A helical minibinder against a Fretibacterium response regulator

The starting design, a 94-residue minibinder, laid its first and third helices against a mostly helical face of a Fretibacterium response regulator. All structures and binding effects here, however plausible, were computed and not measured.

Target: MPRNVFIIDDADFMIDMIRMILEDADYRVVGASTDSVIALSQLRELAVAPKPTAVDIVIVDLHMPKLDGFETVRRLREIFPTAKVLLVTANSSLPVALKARELKIDGFVVKPFEPEVLVEQIARLA

Starting binder: DDPFDVAAGETSSDYFRRMFALLEGVQRAEGDPREQARALEALRELLRQVEAFHDHHRHHHHHHSPEARRQARMARRMIRLLRRQIAEIERRLQ

Backbone model:
């Protein structure tokens, strides 16, 4: 069953690569943004649209302009409380791992990654 | 090295890994136009190779091979991504 994914990452190429991987694995990318503030606005629009689109999974990069990835996660959960969050980041340090556990981040992928790793981690969120 | 198959032995995953490495290299070279220009040339060569790979697997589409269709689909997506990224880098280096 396809699952709806929203991608938040400040690198355009990363959004394109993640989209390509997920769509080949039969996930549906319902939105993406390189800006966390714009991403949150877009997520709100999906939630209140006349034909609402479910967002099952949000992929969030840790390093974001204007708003860091952890604060982005906190805010997106106010919009879609049941959405699973997959953190994709170059930073796998202990402080980051502890913060991710504190915020109950559902999955964690370190850049650079193989396509199969991303698909495996996102499938675990089901 | 297979004279009857331009893409013999390689899969879309092989091209994907090369693409990922090159695009990460462009990101790491932010602020270094010489390195970005070098990466741009490598991306252009990769695009030519993926285009040849796609053309080969598109030709086999009519045999109803799920694998050939998957390879062609992935190649087409990589071409689209490569063209977009190349254009963006060109714009920045102008």
């Amino acid at each position: 069953m396809p699952r709806n994914v929203f991608i938040i990452d400040d690198a355009d190429f990363m959004i394109d690569m993640i989209r390509m991987i997920l769509e080949d694995a039969d996930y549906r990318v319902v939105g993406a943004s390189t800006d966390s503030v714009i991403a949150l606005s877009q997520l709100r629009e999906l939630a209140v649209a006349p034909k609402p689109t479910a967002v099952d999974i949000v992929i969030v990069d840790l390093h974001m302009p204007k708003l860091d990835g952890f604060e982005t996660v906190r805010r997106l959960r106010e919009i879609f409380p049941t959405a699973k969050v997959l953190l994709v980041t170059a930073n796998s340090s202990l402080p980051v791992a502890l913060k991710a556990r504190e915020l109950k981040i559902d999955g964690f992928v370190v850049k650079p990654f193989e396509p199969e790793v991303l698909v495996e981690q996102i499938a675990r969120l089901a | 090295d297979d004279p009857f198959d331009v893409a013999a032995g390689e899969t879309s995953s092989d091209y994907f890994r090369r693409m990922f490495a090159l695009l990460e290299g462009v990101q790491r070279a932010e602020g270094d136009p010489r390195e970005q220009a070098r990466a741009l040339e490598a991306l252009r060569e990769l695009l030519r190779q993926v285009e040849a790979f796609h053309d080969h697997h598109r030709h086999h589409h009519h045999h109803h091979s799920p694998e050939a269709r998957r390879q062609a689909r992935m190649a087409r997506r990589m071409i689209r991504l490569l063209r977009r990224q190349i254009a963006e880098i060109e714009r920045r280096l102008q």

On helix 1, binder F16 and F20 covered a hydrophobic patch including target M14, M17, M20 and I21, while binder R17 paired with target E114. Helix 3 added M78 and L81 to the patch, with arginines facing target D16 and D24. The best design at any point served as the reference for the next step.

The first step combined E10M, F20Y and Q27R. Binder E10 had no lasting contact, F20 lay against target M14, M17, P112 and F113, and Q27 touched target F13. Predicted binding went up, and this became the reference. Y20 exchanged target F113 for F13 and K111, while M10 stayed free and R27 kept the existing contact. That suggested the tyrosine mattered, though it was not isolated here.

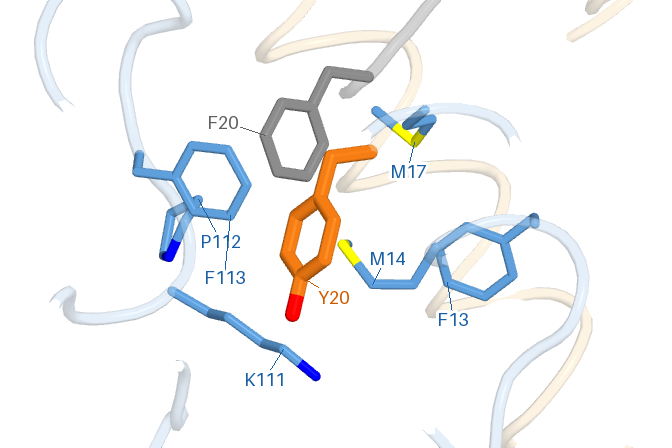
F20Y beside target F13, M14, M17 and K111 to F113, with the old side chain gray, the new orange and the target blue. These views use one predicted model apiece and draw its polar contacts as dashes; a bond that most other predictions lack is treated as absent in the text.

Next came R17I, E24Y and R27L, replacing the bridge to target E114 and residues bordering target F13. This binder was expected to bind far less tightly. Y24 and L27 met target F13, and I17 lay along target P112 to E114. Isoleucine cannot pair with a carboxylate, which may have contributed.

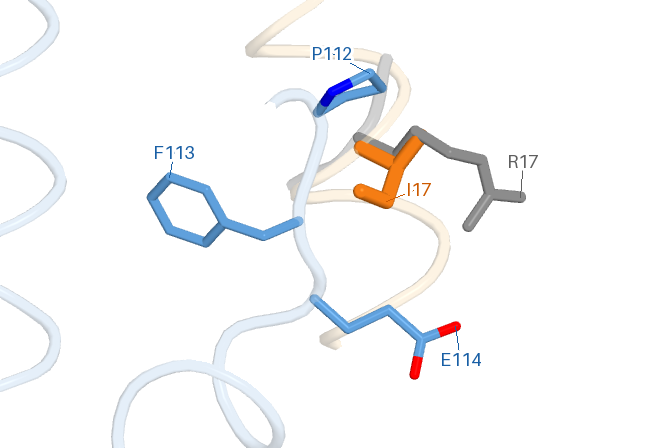
R17I with target P112, F113 and E114.

M74Y alone replaced a methionine resting on target M20 and D24. It lowered predicted binding. The tyrosine only grazed target D24, and binder R77 lost its hydrogen bond to the target M20 backbone. A rigid ring probably fitted less well than a flexible chain.

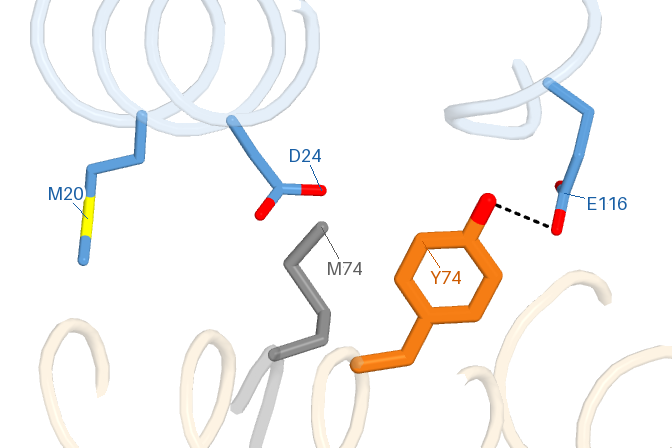
M74Y with target M20, D24 and E116.

L23M, R73H and R84F altered a contact with target F13 and the salt bridges to target D24 and D16. When they were introduced, modelled binding declined. M23 still touched target F13, but H73 and F84 found no steady partner, so the loss could not be assigned to one mutation.

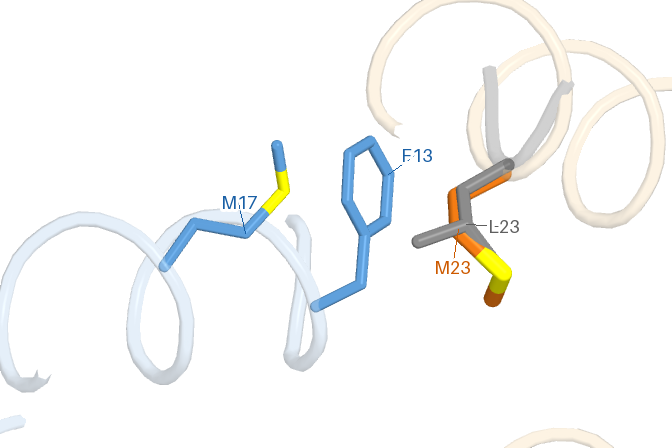
L23M with target F13 and M17.

Y20Q, R73Y and R77W changed the tyrosine in the hydrophobic patch and both arginines paired with target D24. They produced roughly equivalent predicted binding, and the reference stayed. Q20 hydrogen-bonded to the target F113 backbone, Y73 made only glancing contact, and W77 covered target D16, M17 and M20. These gains may have offset the missing salt bridges, including that from binder R17 to target E114.

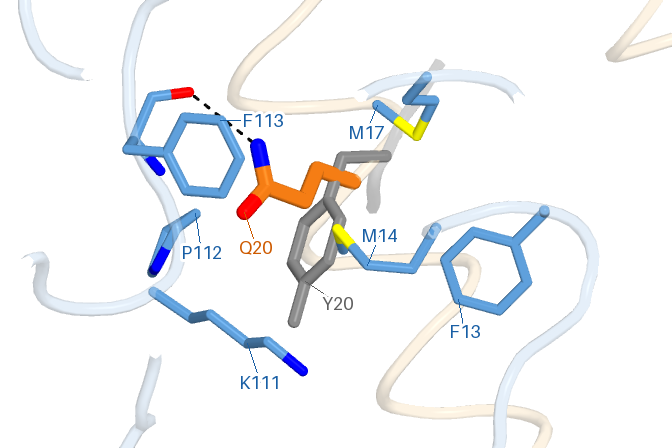
Y20Q with target F13, M14, M17 and K111 to F113.

Y20W, L23W and L81Y enlarged residues lying on target M14 and its neighbors, on F13, and on D16 and M17, respectively. Computed binding fell sharply. No reliable arrangement of the complex emerged, so crowding was only a guess.

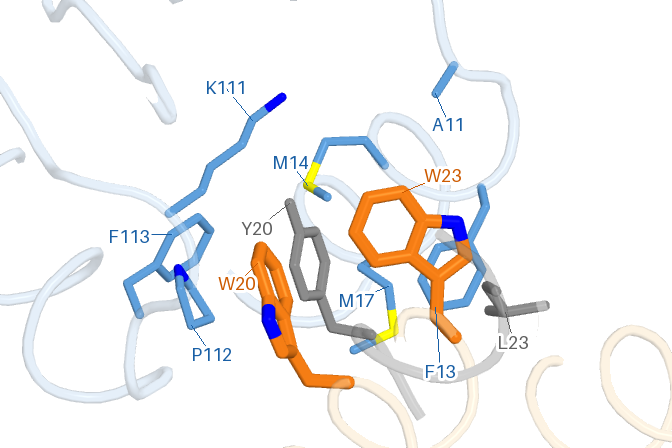
Y20W and L23W with target residues including F13, M14, M17 and P112.

R27K, R73G and L81R followed, at positions touching target F13, D24, and D16 and M17, respectively. The variant was predicted to bind less tightly. K27 kept its contact and G73 had none. R81 bridged to target D16 but left M17, while binder M78 came off target M20. New charge pairing apparently did not repay the lost packing.

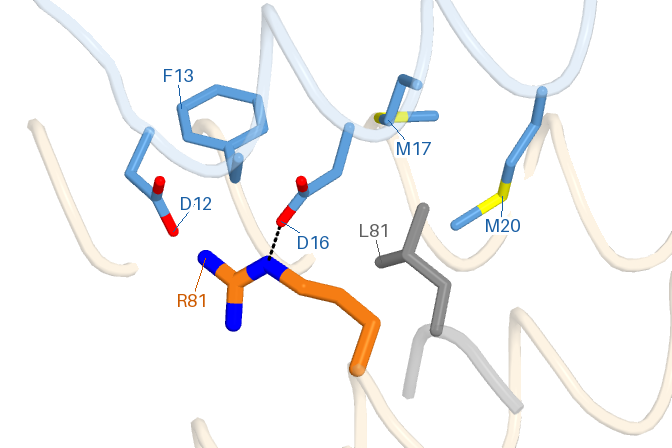
L81R with target D12, F13, D16, M17 and M20.

F16W, Y20T and M74Y changed both helix 1 rings over the target's hydrophobic patch, plus the methionine on target M20 and D24. Together they greatly lowered predicted binding. W16 gained a hydrogen bond to the target F113 backbone but lost M20, T20 retained only target M17 and P112, and Y74 shifted to target P115. Thinner coverage of the patch was a likely cause.

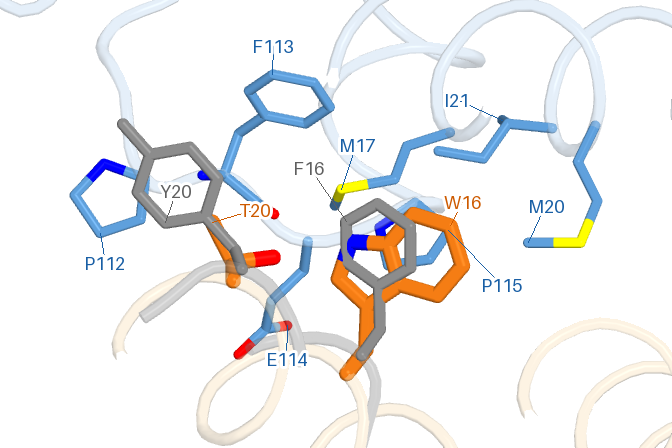
F16W and Y20T with target M17, M20, I21 and P112 to P115.

L81N alone replaced the leucine against target D16 and M17. Modelled binding declined steeply. The asparagine merely brushed the surface, and binder R27, R77 and M78 also lost contacts. This site seemed to need a nonpolar side chain that helped seat its neighbors.

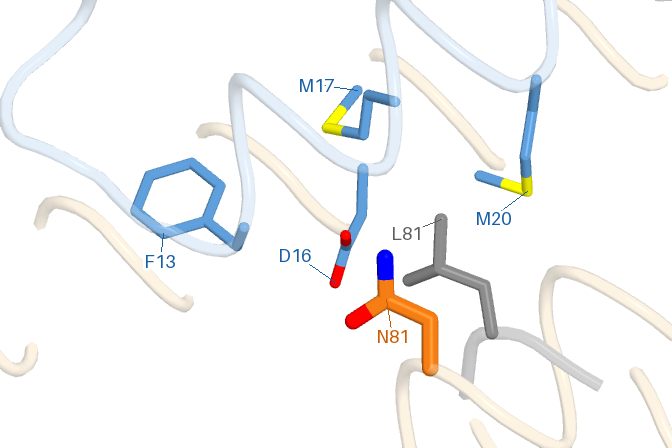
L81N with target F13, D16, M17 and M20.

The next step joined F16Y, L23M and A52R. Binder F16 touched target M17, M20, I21, F113 and P115, L23 touched target F13, and A52 was off the interface. The combination produced much looser predicted binding. M23 and R52 changed little, but Y16 gave up target M20 and I21 while hydrogen-bonding to the F113 backbone. As with tryptophan, that looked like a poor trade, though neither was tested alone.

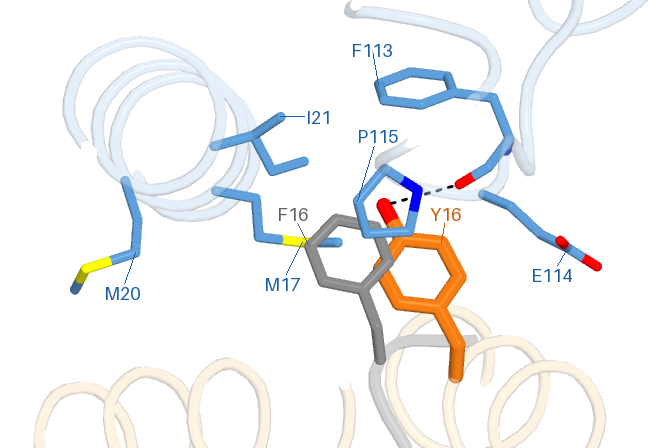
F16Y with target M17, M20, I21 and F113 to P115.

Q85W replaced a helix 3 glutamine hydrogen-bonded to target D16. Predicted binding rose, making this the new reference. Tryptophan kept a hydrogen bond to target D16 and added packing against D12 and F13. Its indole offers both an NH donor and a broad face, which probably explained the gain.

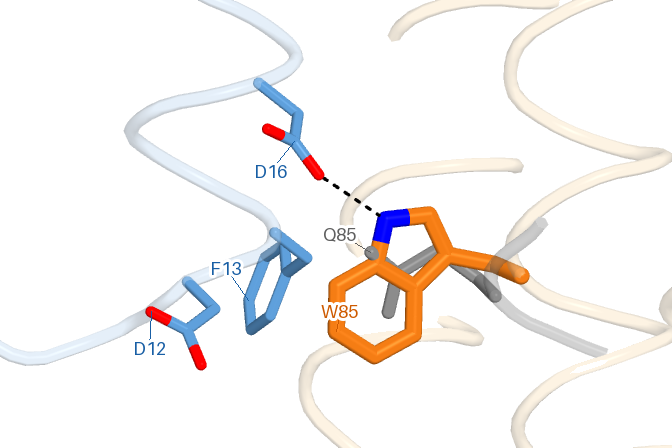
Q85W with target D12, F13 and D16.

Y20F then removed just the hydroxyl from the ring touching target F13, M14, M17, K111 and P112. This binder was expected to bind far less tightly. Phenylalanine lost target F13 and picked up F113. The hydroxyl evidently mattered here, but no hydrogen bond was seen for it, and the contacts did not explain so large a drop.

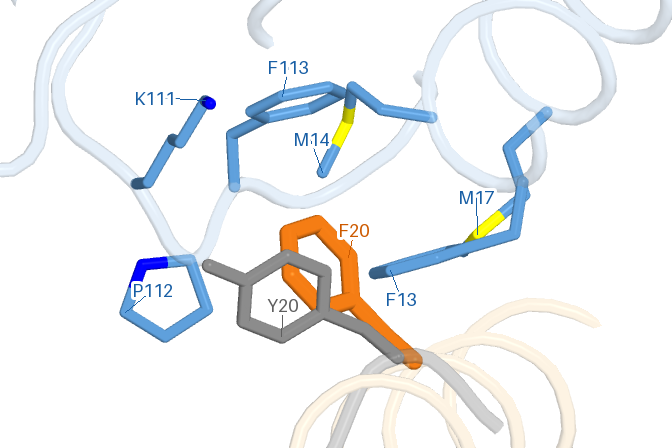
Y20F with target F13, M14, M17 and K111 to F113.

R28E, M74Y and R77K changed a noncontacting residue, the methionine now on target D24 and P115, and the arginine on target M20 and D24. They lowered computed binding. E28 remained free, K77 kept the salt bridge with less packing, and Y74 hardly reached the target, consistent with its effect alone.

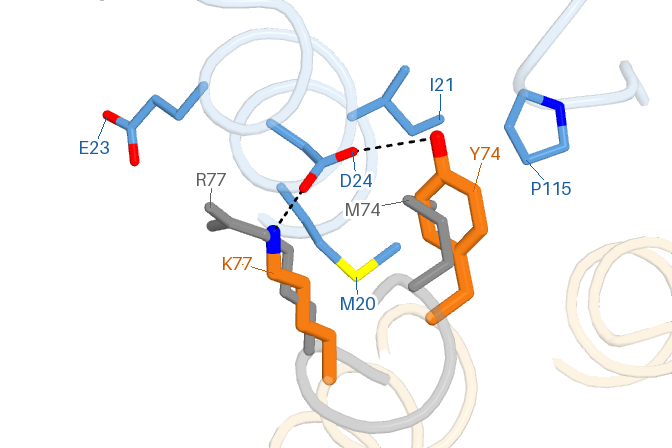
R77K and M74Y with target M20, I21, E23, D24 and P115.

V26I altered a helix 1 position with no steady target contact. Predicted binding held about steady, and it was not kept. Isoleucine also stayed clear, and a new bridge from binder R92 to target D12 brought no evident benefit.

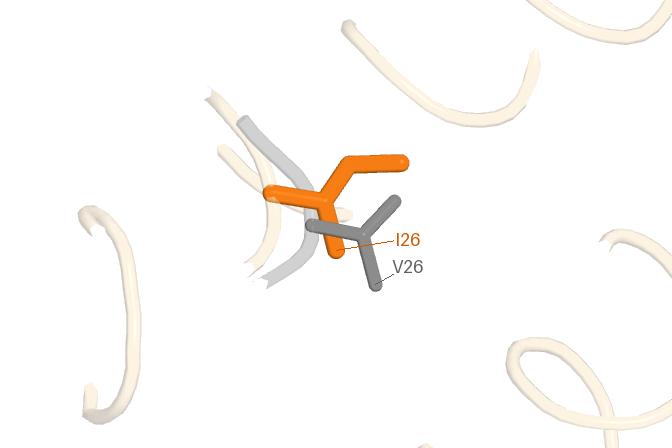
V26I, with no target residue near enough to draw.

S13A, Y20F and A29G changed a serine hydrogen-bonded to target E116, the interface tyrosine and a noncontacting alanine. They produced much looser modelled binding. A13 lost the hydrogen bond, F20 again left target F13, and G29 touched nothing. Y20F alone could account for a large loss, leaving the serine's value uncertain.

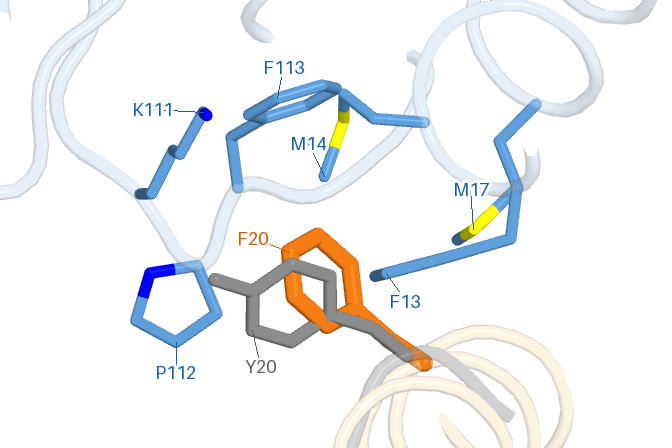
Y20F with target F13, M14, M17 and K111 to F113.

E88R reversed a helix 3 charge that had no stable partner. Predicted binding was essentially flat, so the reference stood. The arginine only skimmed target D12 and D16, probably too loosely to help.

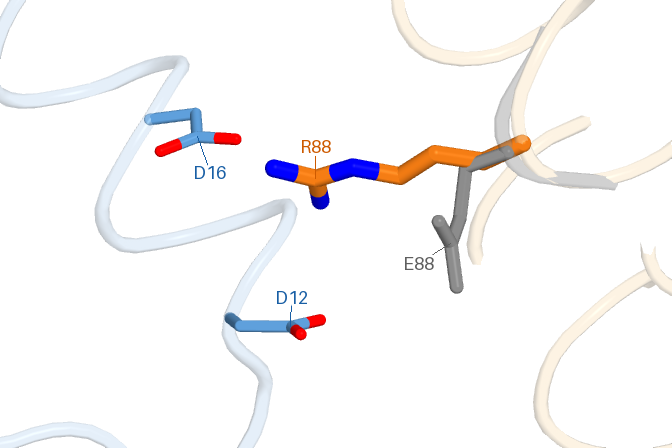
E88R with target D12 and D16.

S13Q, M78R and W85F replaced the partners of target E116, of M20, and of D12, F13 and D16, respectively. The variant was expected to bind far less tightly, and its placement was unreliable. A charge against methionine or the missing indole donor could each have hurt.

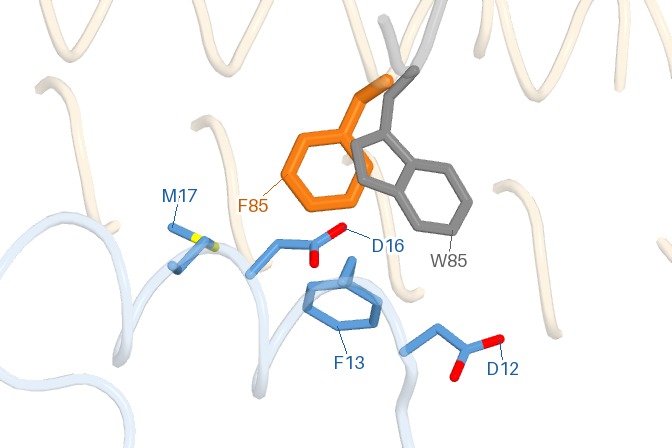
W85F, with the variant laid onto the earlier design's pose, beside target D12, F13, D16 and M17.

R84T removed the arginine paired with target D16. It kept predicted binding about steady and was not carried forward. Threonine made no lasting contact, so that salt bridge appeared dispensable.

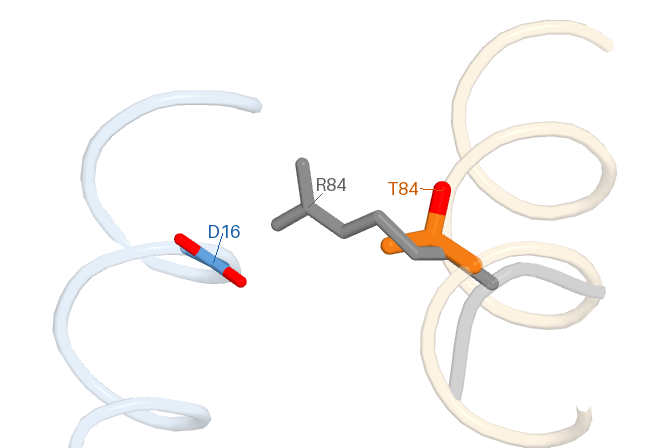
R84T with target D16.

R17E, E24M and R73H changed the partners of target E114, F13 and D24, respectively. Modelled binding declined sharply. M24 stayed on target F13 and H73 lost contact, though binder R80 bridged to target D24. E17 only brushed target P112, and binder S13 and F16 lost contacts too. Repulsion from target E114 may have unsettled helix 1.

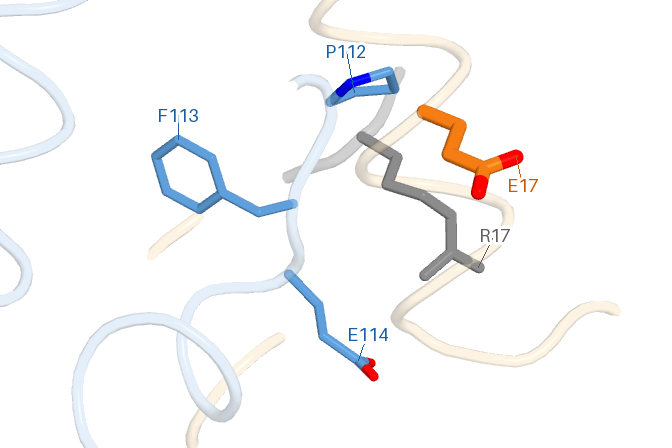
R17E with target P112, F113 and E114.

The best design was the Q85W reference, which also carried E10M, F20Y and Q27R. It had a confidently modelled interface and was predicted to bind far better than the start.

Final binder: DDPFDVAAGMTSSDYFRRMYALLEGVRRAEGDPREQARALEALRELLRQVEAFHDHHRHHHHHHSPEARRQARMARRMIRLLRRWIAEIERRLQ

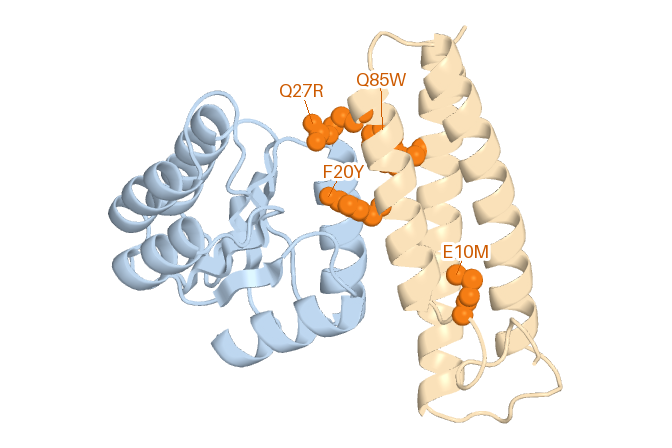
The final complex, with the target pale blue, the binder pale orange and side chains that differ from the start as orange spheres.

For this target, the predictions favored close hydrophobic coverage of its F13, M14, M17, M20 and I21. On the binder, the clearest preferences were tyrosine over phenylalanine at 20, methionine over tyrosine at 74, leucine over asparagine at 81, and tryptophan at 85, packing while hydrogen-bonding to target D16. Combined mutations gave weaker support to phenylalanine at 16, methionine at 78 and arginine at 17, facing target E114. Salt bridges were more negotiable: binder R84 was expendable, and R73 and R77 could be replaced in a variant that gained other contacts. The predictions argued against polar or charged residues at 81, larger or hydroxylated rings at 16, an acid at 17, and enlarging several central side chains at once.